The target is a WYL domain-containing protein from an Actinomycetota bacterium.

Target sequence: MRSAVQKLSAVLGEGEVSAVEVALGPADPRILQVLQQAAGASSVLALSYFSYGRDQATDREVDPYSVLSREGHWYLLAYCHLMEAERLFRVDRVQKAELTGDSFDPPDLISQVGATLSGTSRSVELIGPESISWVADAYPYDVFEQNPDGTVRLVLPVTATPWLERLLLRLDPSTVATDGLSGESLNRVRSAAAQRILNRYLPR

Starting nanobody, numbered sequentially like the target rather than by an antibody scheme: DVQLQESGGGLVQAGGSLRLSCAASGSTSGIEVMGWWRQAPGKEREFVARILSLGIPRLADSVKGRFTISIDSAENTLALQMNRLKPEDTAVYYCFAVSDTKYWGQGTQVTVSS

Folding the sequences together gives this model.
């Protein structure tokens, strides 16, 4: 009987079936890694990309400029050779991404892109046991450090509060999470999100 | 389809200002990028500025600090504020928009006299 799952979906609405599925659904970590590597190295990519307007995947070569996070989605900003224009590719629509072995000369705009990313991104700092290192494998990050006492420190961009709440609920409870802009503890956010879920799904 | 209509071009003395506008109509919900290119007589087209649907601008080095790009998403109107204009800014300015296809406006003449 799956009535509890059906009740959960009806109460939450759009697409919150389980925390694990939602947390892993936005983007394939392997594709994110390739896109970030290619952008950092100014390497030409071959993409297989699904376009809803064409209802099919098509292939193109792109010059990847940057990977951006906004509103719970990952985007690749790139120059598309097929279109002869910059595009914002949704990373969750990239079916394949492969390095072509070619390089490109990036436009002299790195400072503008870098400043835009740092100025528009909310960030979160996580300090916790090594068991939270999976976060660095799953999501783009600005900082990953291993401390001498065996804890790890991660700083990563976050643009959506519901996504942040789901991330915080998956972390080891000993993890200290702080807002990268304000420095405030996010422990109350995590506790409130957990209580809301318990109240909805496990009423007395 | 998207239709782009530029306005605001004209003649101005060096050091002056102009504000270009580009109104987008039609199927605008899929636009990812809007911006401006320019072409002086006998020269190749030159990138001027673009703004992402996410609100992130990029300007060419030759206009950085003098030009500002913005978009009013409620009216689907792109603007280019051009300050401290120089004679080398003289060109036809073309609005463009990108979705799963690329669209161009008809262009508007900007002439900067010394």
């Amino acid at each position: 009987m799956r009535s509890a799952v059906q009740k959960l979906s009806a109460v939450l609405g759009e697409g919150e079936v389980s925390a694990v599925e939602v947390a892993l659904g936005p983007a394939d970590p392997r594709i994110l890694q390739v896109l970030q590597q290619a952008a950092g190295a100014s390497s030409v990519l071959a993409l297989s990309y699904f376009s809803y307007g064409r209802d099919q995947a098509t292939d193109r070569e792109v010059d990847p400029y940057s990977v951006l996070s906004r509103e719970g989605h990952w985007y690749l900003l790139a120059y598309c050779h097929l279109m002869e224009a910059e595009r914002l590719f949704r990373v969750d629509r990239v079916q394949k991404a492969e390095l072509t072995g070619d390089s490109f000369d990036p436009p002299d705009l790195i400072s503008q892109v870098g400043a835009t990313l740092s100025g528009t991104s909310r960030s979160v700092e996580l300090i916790g046991p090594e068991s939270i290192s999976w976060v660095a494998d799953a999501y783009p990050y600005d900082v990953f450090e291993q401390n001498p006492d065996g804890t790890v420190r991660l700083v990563l961009p976050v643009t959506a509060t519901p996504w942040l709440e789901r991330l915080l609920l998956r972390l080891d409870p000993s993890t200290v999470a702080t807002d990268g802009l304000s420095g405030e503890s996010l422990n109350r956010v995590r506790s409130a999100a957990a209580q809301r879920i318990l109240n909805r799904y496990l009423p007395r | 389809d998207v239709q782009l209509q530029e306005s605001g071009g004209g003649l101005v003395q060096a050091g002056g200002s102009l504000r270009l506008s580009c109104a987008a109509s039609g199927s605008t919900s899929g636009i990812e990028v809007m911006g401006w290119w320019r072409q002086a007589p006998g020269k190749e087209r030159e990138f001027v500025a673009r703004i992402l649907s996410l609100g992130i601008p990029r300007l060419a080095d030759s206009v950085k600090g003098r030009f500002t790009i913005s978009i009013d998403s409620a009216e689907n109107t792109l603007a280019l504020q051009m300050n401290r204009l120089k004679p080398e800014d003289t060109a036809v300015y073309y609005c463009f928009a990108v979705s799963d296809t690329k669209y161009w406006g008809q262009g508007t003449q900007v002439t900067v006299s010394s």

All structures and binding outcomes here are predictions from modeled interfaces, not measurements.

Let's talk about changing the binder's Arg50 to Tyr, Gly55 to Ser and Arg58 to Lys, all in CDR2. Together they are predicted to hurt binding severely. In the starting design, which is the first template, both arginines form salt bridges with target Glu86, while Gly55 makes no lasting contact. The variant has no reliable pose. Disrupted pairing with Glu86 is a plausible cause, though the three effects cannot be separated.

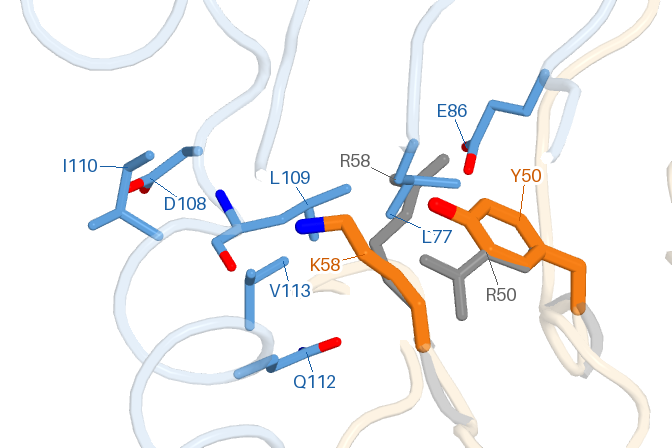
Arg50 to Tyr and Arg58 to Lys, overlaid on the earlier pose near target Glu86 and Leu109, with old side chains gray, new ones orange and target residues blue. Here and below, any dashes link polar atoms that lie close in one sampled model; the text goes by what most predictions agree on, which may be fewer bonds.

Benchmarked against the template, the Thr101 to Asn variant ranks higher for predicted binding. In CDR3, the threonine only grazes target Met83, and the asparagine grazes both Met83 and Arg54. Such faint contacts do not explain the gain. This variant becomes the template.

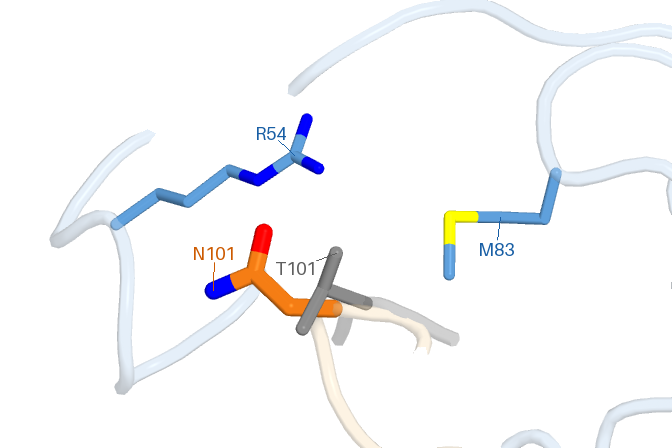
Thr101 to Asn, with target Arg54 and Met83.

The variant carrying Asp100 to Thr is expected to associate with the target less readily than the template. Both versions of this CDR3 residue hydrogen-bond to target Arg54 through their backbone. Losing a negative charge near target Arg54 and Arg87 may account for the decline. Asp100 stays.

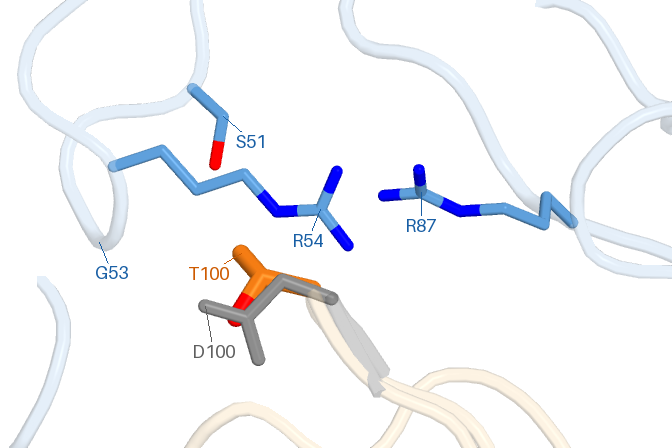
Asp100 to Thr, with target Ser51, Arg54 and Arg87.

Assuming the binder acquires Lys102 to Arg in CDR3, the modeled complex is less stable. Lysine donates a hydrogen bond to the backbone of target Glu84. Arginine keeps that bond, adds one to the Met83 backbone, packs against Met83 and forms a salt bridge with Glu84. The richer contacts do not explain the loss, a reminder that more contacts need not mean a better design. Lys102 stays.

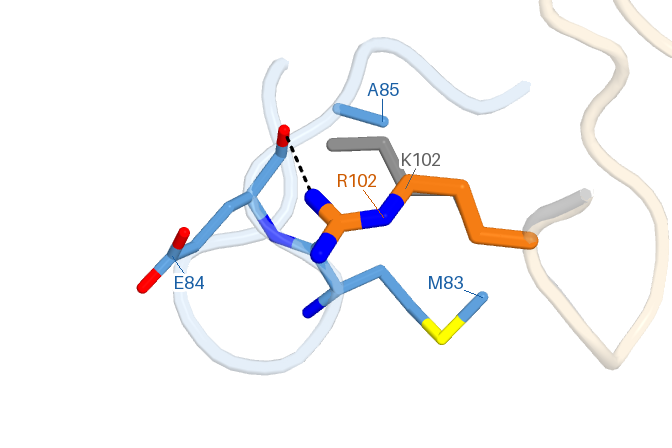
Lys102 to Arg, with the old binder overlaid on the new pose beside target Met83 and Glu84.

Consider Glu32 to Trp in CDR1 together with Leu54 to Gln in CDR2. The pair is predicted to weaken binding greatly. Glu32 forms a salt bridge with target Arg87, hydrogen-bonds to the backbone of target Leu88 and packs against that residue. The binder's Leu54 lies against target Arg70 and Leu88. No dependable pose emerges for the variant. Either the lost charge or the lost nonpolar packing could be responsible, and neither substitution is kept.

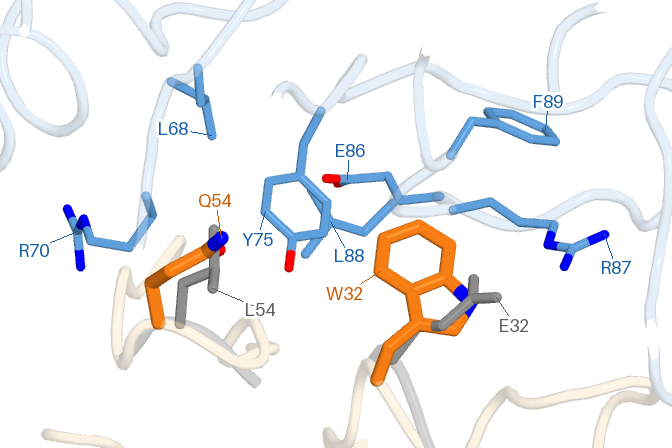
Glu32 to Trp and Leu54 to Gln, overlaid on the earlier pose near target Arg70, Arg87 and Leu88.

Set against the template, the variant with Glu32 to Asp and Ser99 to Gly ranks higher for computed binding. The shorter acid preserves the interactions with target Arg87 and Leu88, and glycine in CDR3 preserves the backbone hydrogen bond to Arg87. The binder's Val33 now packs against Arg87 too. Smaller residues may let both loops settle closer, although neither substitution can be credited alone. This variant becomes the template.

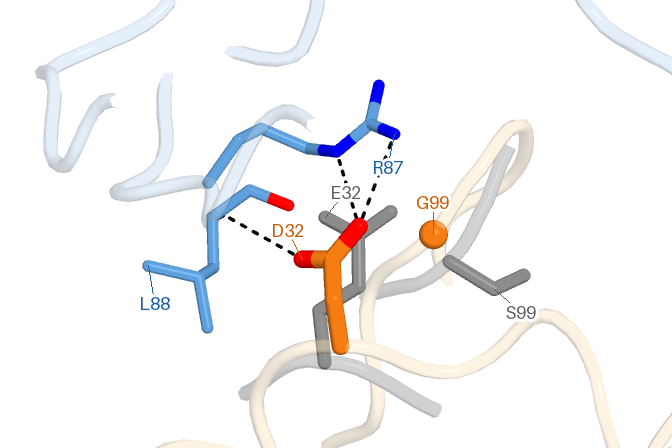
Glu32 to Asp and Ser99 to Gly, with target Arg87 and Leu88.

With Asp32 to Tyr, the binder is expected to associate far less readily, and its pose becomes uncertain. A bulky, neutral ring cannot reproduce the aspartate's salt bridge to target Arg87 and may not fit beside Leu88. Because this substitution stands alone, it shows that position 32 matters, probably through charge, size or both. Asp32 stays.

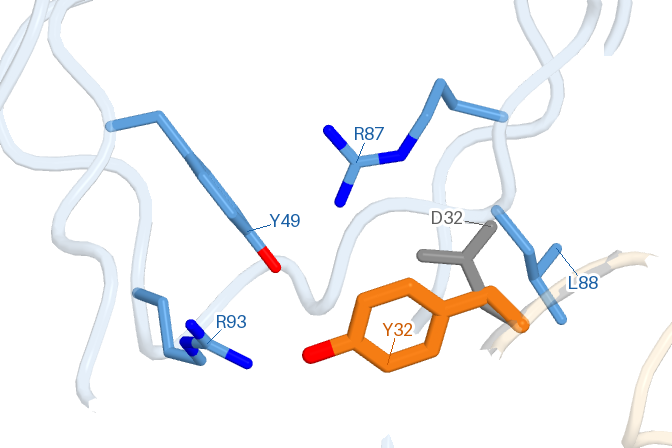
Asp32 to Tyr, overlaid on the earlier pose near target Arg87 and Leu88.

If the binder acquires Asn101 to Glu and Lys102 to Leu, the modeled complex is much less stable. In the template, Asn101 now hydrogen-bonds to target Arg54, and glutamate turns this into a salt bridge. Leucine, however, merely brushes target Met83, whereas lysine bonds to the backbones of Met83 and Glu84. Losing those bonds may outweigh the new charge pair, but neither effect is isolated. The template stands.

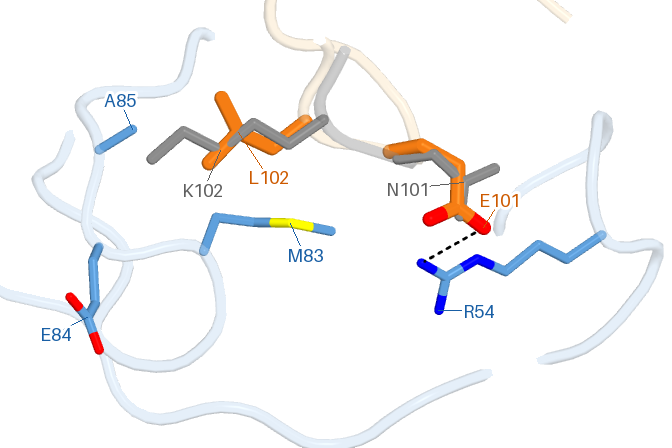
Asn101 to Glu and Lys102 to Leu, with target Arg54, Met83 and Glu84.

Take Leu54 to Tyr, Ile56 to Gln and Arg58 to Met in CDR2. They are predicted to hurt binding badly. The pose shifts, and Tyr54 packs against target Leu68, Arg70 and Leu88 but lacks leucine's Tyr75 contact and backbone bond to Arg70. Gln56 gives up packing on target Thr116, Met58 cannot pair with target Glu86, and the binder's Leu52 leaves Leu88. With the damage so widespread, no single cause stands out. The template stands.

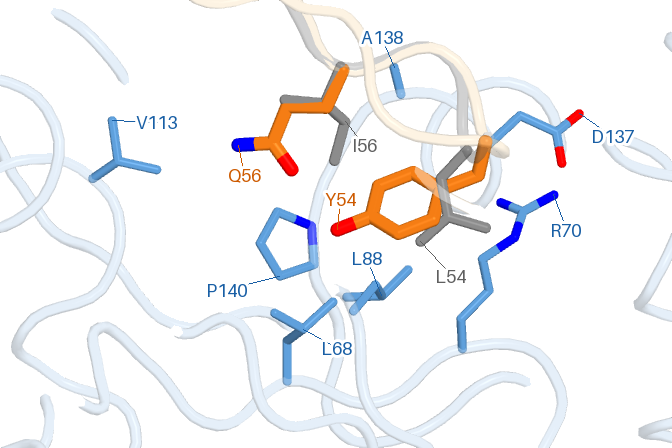
Leu54 to Tyr and Ile56 to Gln, with the old binder overlaid on the new pose near target Leu68, Arg70 and Leu88.

Compared with the template, the Val33 to Gln variant ranks lower for predicted binding. Valine in CDR1 rests against target Arg87, while glutamine instead hydrogen-bonds to the backbone of target Glu86 in a shifted pose. Compact nonpolar packing seems to suit this spot better than a longer polar side chain. Val33 stays.

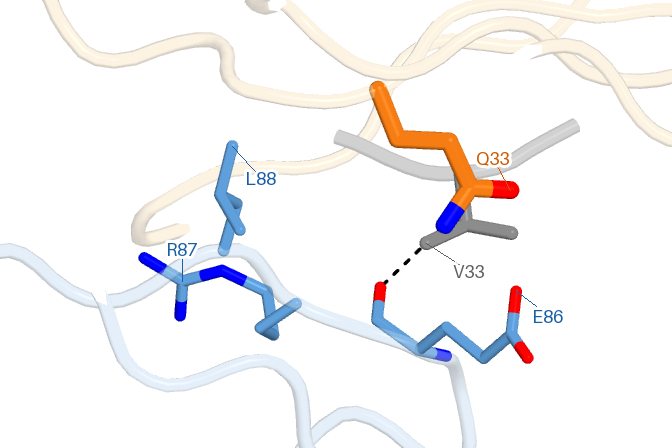
Val33 to Gln, with target Glu86, Arg87 and Leu88.

The Lys102 to Tyr variant is expected to associate less readily than the template. The ring packs against target Ala85 but gives up the hydrogen bonds to the Met83 and Glu84 backbones. Since arginine makes those bonds and also falls short, the preference may lie in lysine's slim shape as well as its amino group. Lys102 stays.

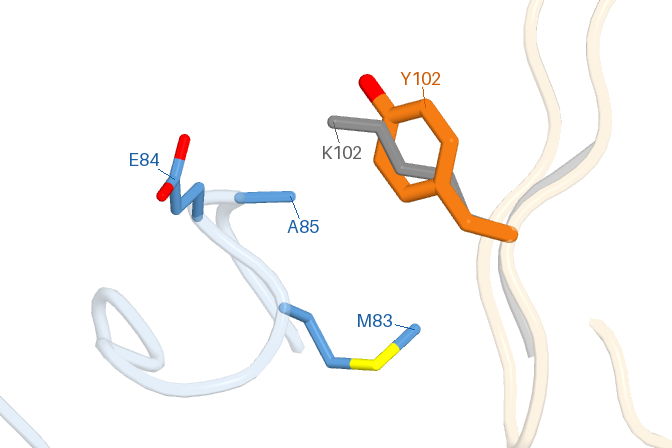
Lys102 to Tyr, with target Met83, Glu84 and Ala85.

Should the binder acquire Pro57 to Thr, Arg58 to Gln and Asp100 to Val, the complex is predicted to be far less stable, with no trustworthy pose. Pro57 hardly reaches target Thr116, but Arg58 pairs with target Glu86, and Asp100 in this template bonds to target Ser51 and pairs with Arg87. Removing salt bridges from both CDR2 and CDR3 is the likely cause. None of these substitutions is kept.

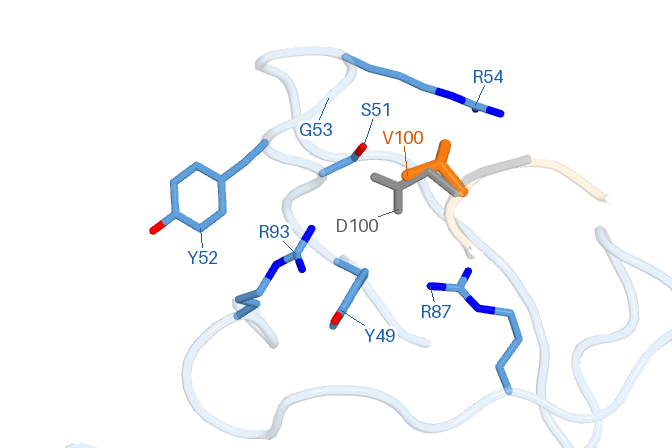
Asp100 to Val, overlaid on the earlier pose near target Ser51, Arg54 and Arg87.

Let's look at Arg58 to Trp with Gly99 to Ala. They are predicted to reduce binding sharply. Tryptophan packs against target Leu109 and Ile110 but forfeits the Glu86 salt bridge, and the binder's Ile56 loses target Thr116. Alanine keeps the backbone bond to target Arg87. The added packing apparently cannot replace the charge pair, though alanine's methyl group may also carry a cost. The template stands.

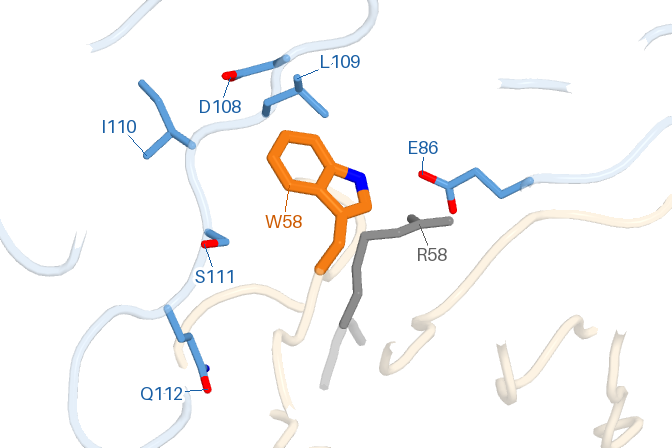
Arg58 to Trp, with target Glu86, Leu109 and Ile110.

Benchmarked against the template, the variant with Leu54 to Ile, Pro57 to Val and Leu59 to Arg ranks higher for modeled binding. Ile54 retains the backbone bond to target Arg70 and the packing against Arg70, Tyr75 and Leu88. Val57 gains packing on target Ala115, while position 59 trades a glancing contact with target Gln112 for one with Ser111. The binder's Ile56 and Arg58 lose their packing on target Thr116 and Leu109, respectively. CDR2 may fit better overall, but the credit cannot be divided. This variant becomes the template.

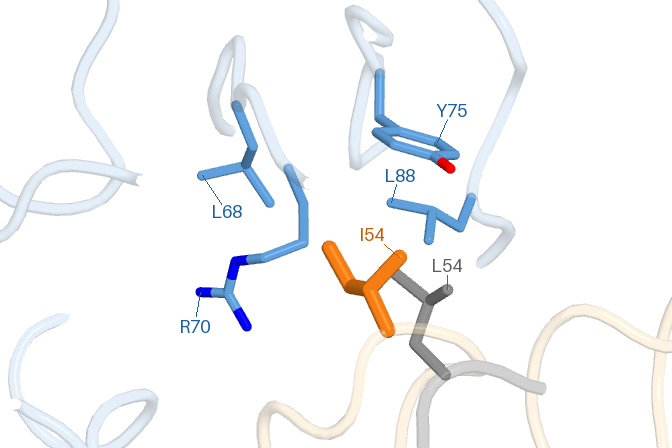
Leu54 to Ile, with target Arg70, Tyr75 and Leu88.

Given Val98 to Met in CDR3, the binder is expected to associate less readily. Both side chains pack against target Met83, Ala85 and Arg87, but the pose shifts with methionine. Some packing is gained elsewhere, while the binder's Lys102 loses its bond to the target's Glu84 backbone. The longer side chain may push the loop out of place. Val98 stays.

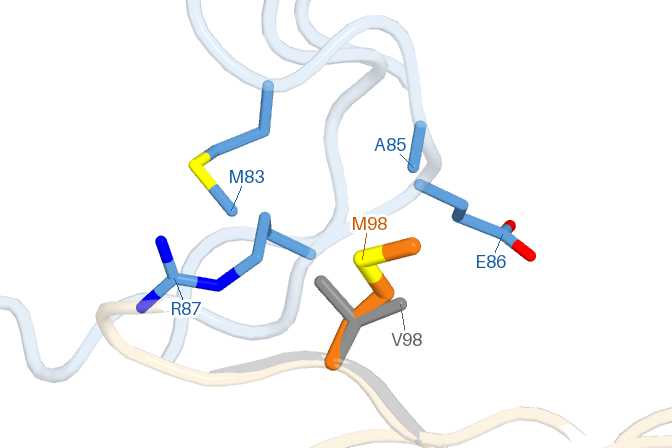
Val98 to Met, with the old binder overlaid on the new pose near target Met83, Ala85 and Arg87.

Assuming the binder acquires Val57 to Thr, the modeled complex is about as stable as before. The pose shifts, and packing on target Ala115 gives way to a slight touch on Gly114. That packing therefore seems dispensable, at least with a replacement of similar size. The template keeps Val57.

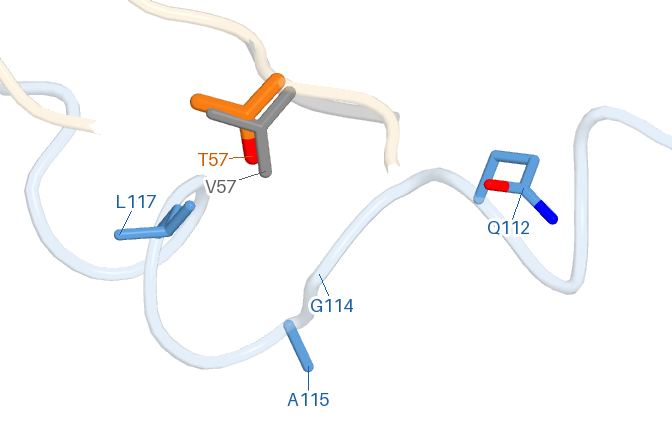
Val57 to Thr, with target Gly114 and Ala115.

The best design overall carries Glu32 to Asp, Leu54 to Ile, Pro57 to Val, Leu59 to Arg, Ser99 to Gly and Thr101 to Asn. Its predicted binding is far better than the starting design's, and its interface is modeled with confidence.

Final sequence: DVQLQESGGGLVQAGGSLRLSCAASGSTSGIDVMGWWRQAPGKEREFVARILSIGIVRRADSVKGRFTISIDSAENTLALQMNRLKPEDTAVYYCFAVGDNKYWGQGTQVTVSS

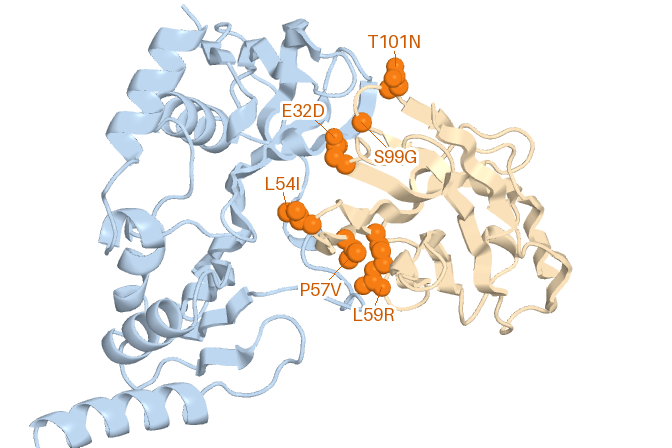
The whole final complex, with the target pale blue, the binder pale orange and side chains that differ from the start as orange spheres.

The predictions favor a binder that complements the target strand running through Glu86, Arg87 and Leu88. Arginines at binder positions 50 and 58 pair with Glu86, and aspartates at 32 and 100 pair with Arg87. Compact valines at 33 and 98 pack against Arg87, while Gly99 bonds to it through the backbone. Aliphatic Leu52 and Ile54 cover the target's Leu77, Tyr75 and Leu88. At the edge, Lys102 bonds to the target's Met83 and Glu84 backbones, Asn is preferred to Thr at 101, and position 57 accepts Val or Thr.

The predictions disfavor removing the acids at 32 or 100, lengthening the side chains at 33 or 98, and replacing Lys102. Every variant that replaces Arg58 also fares much worse, although each carries other substitutions. Extra contacts are not worth pursuing at the expense of these charge pairs and this close fit.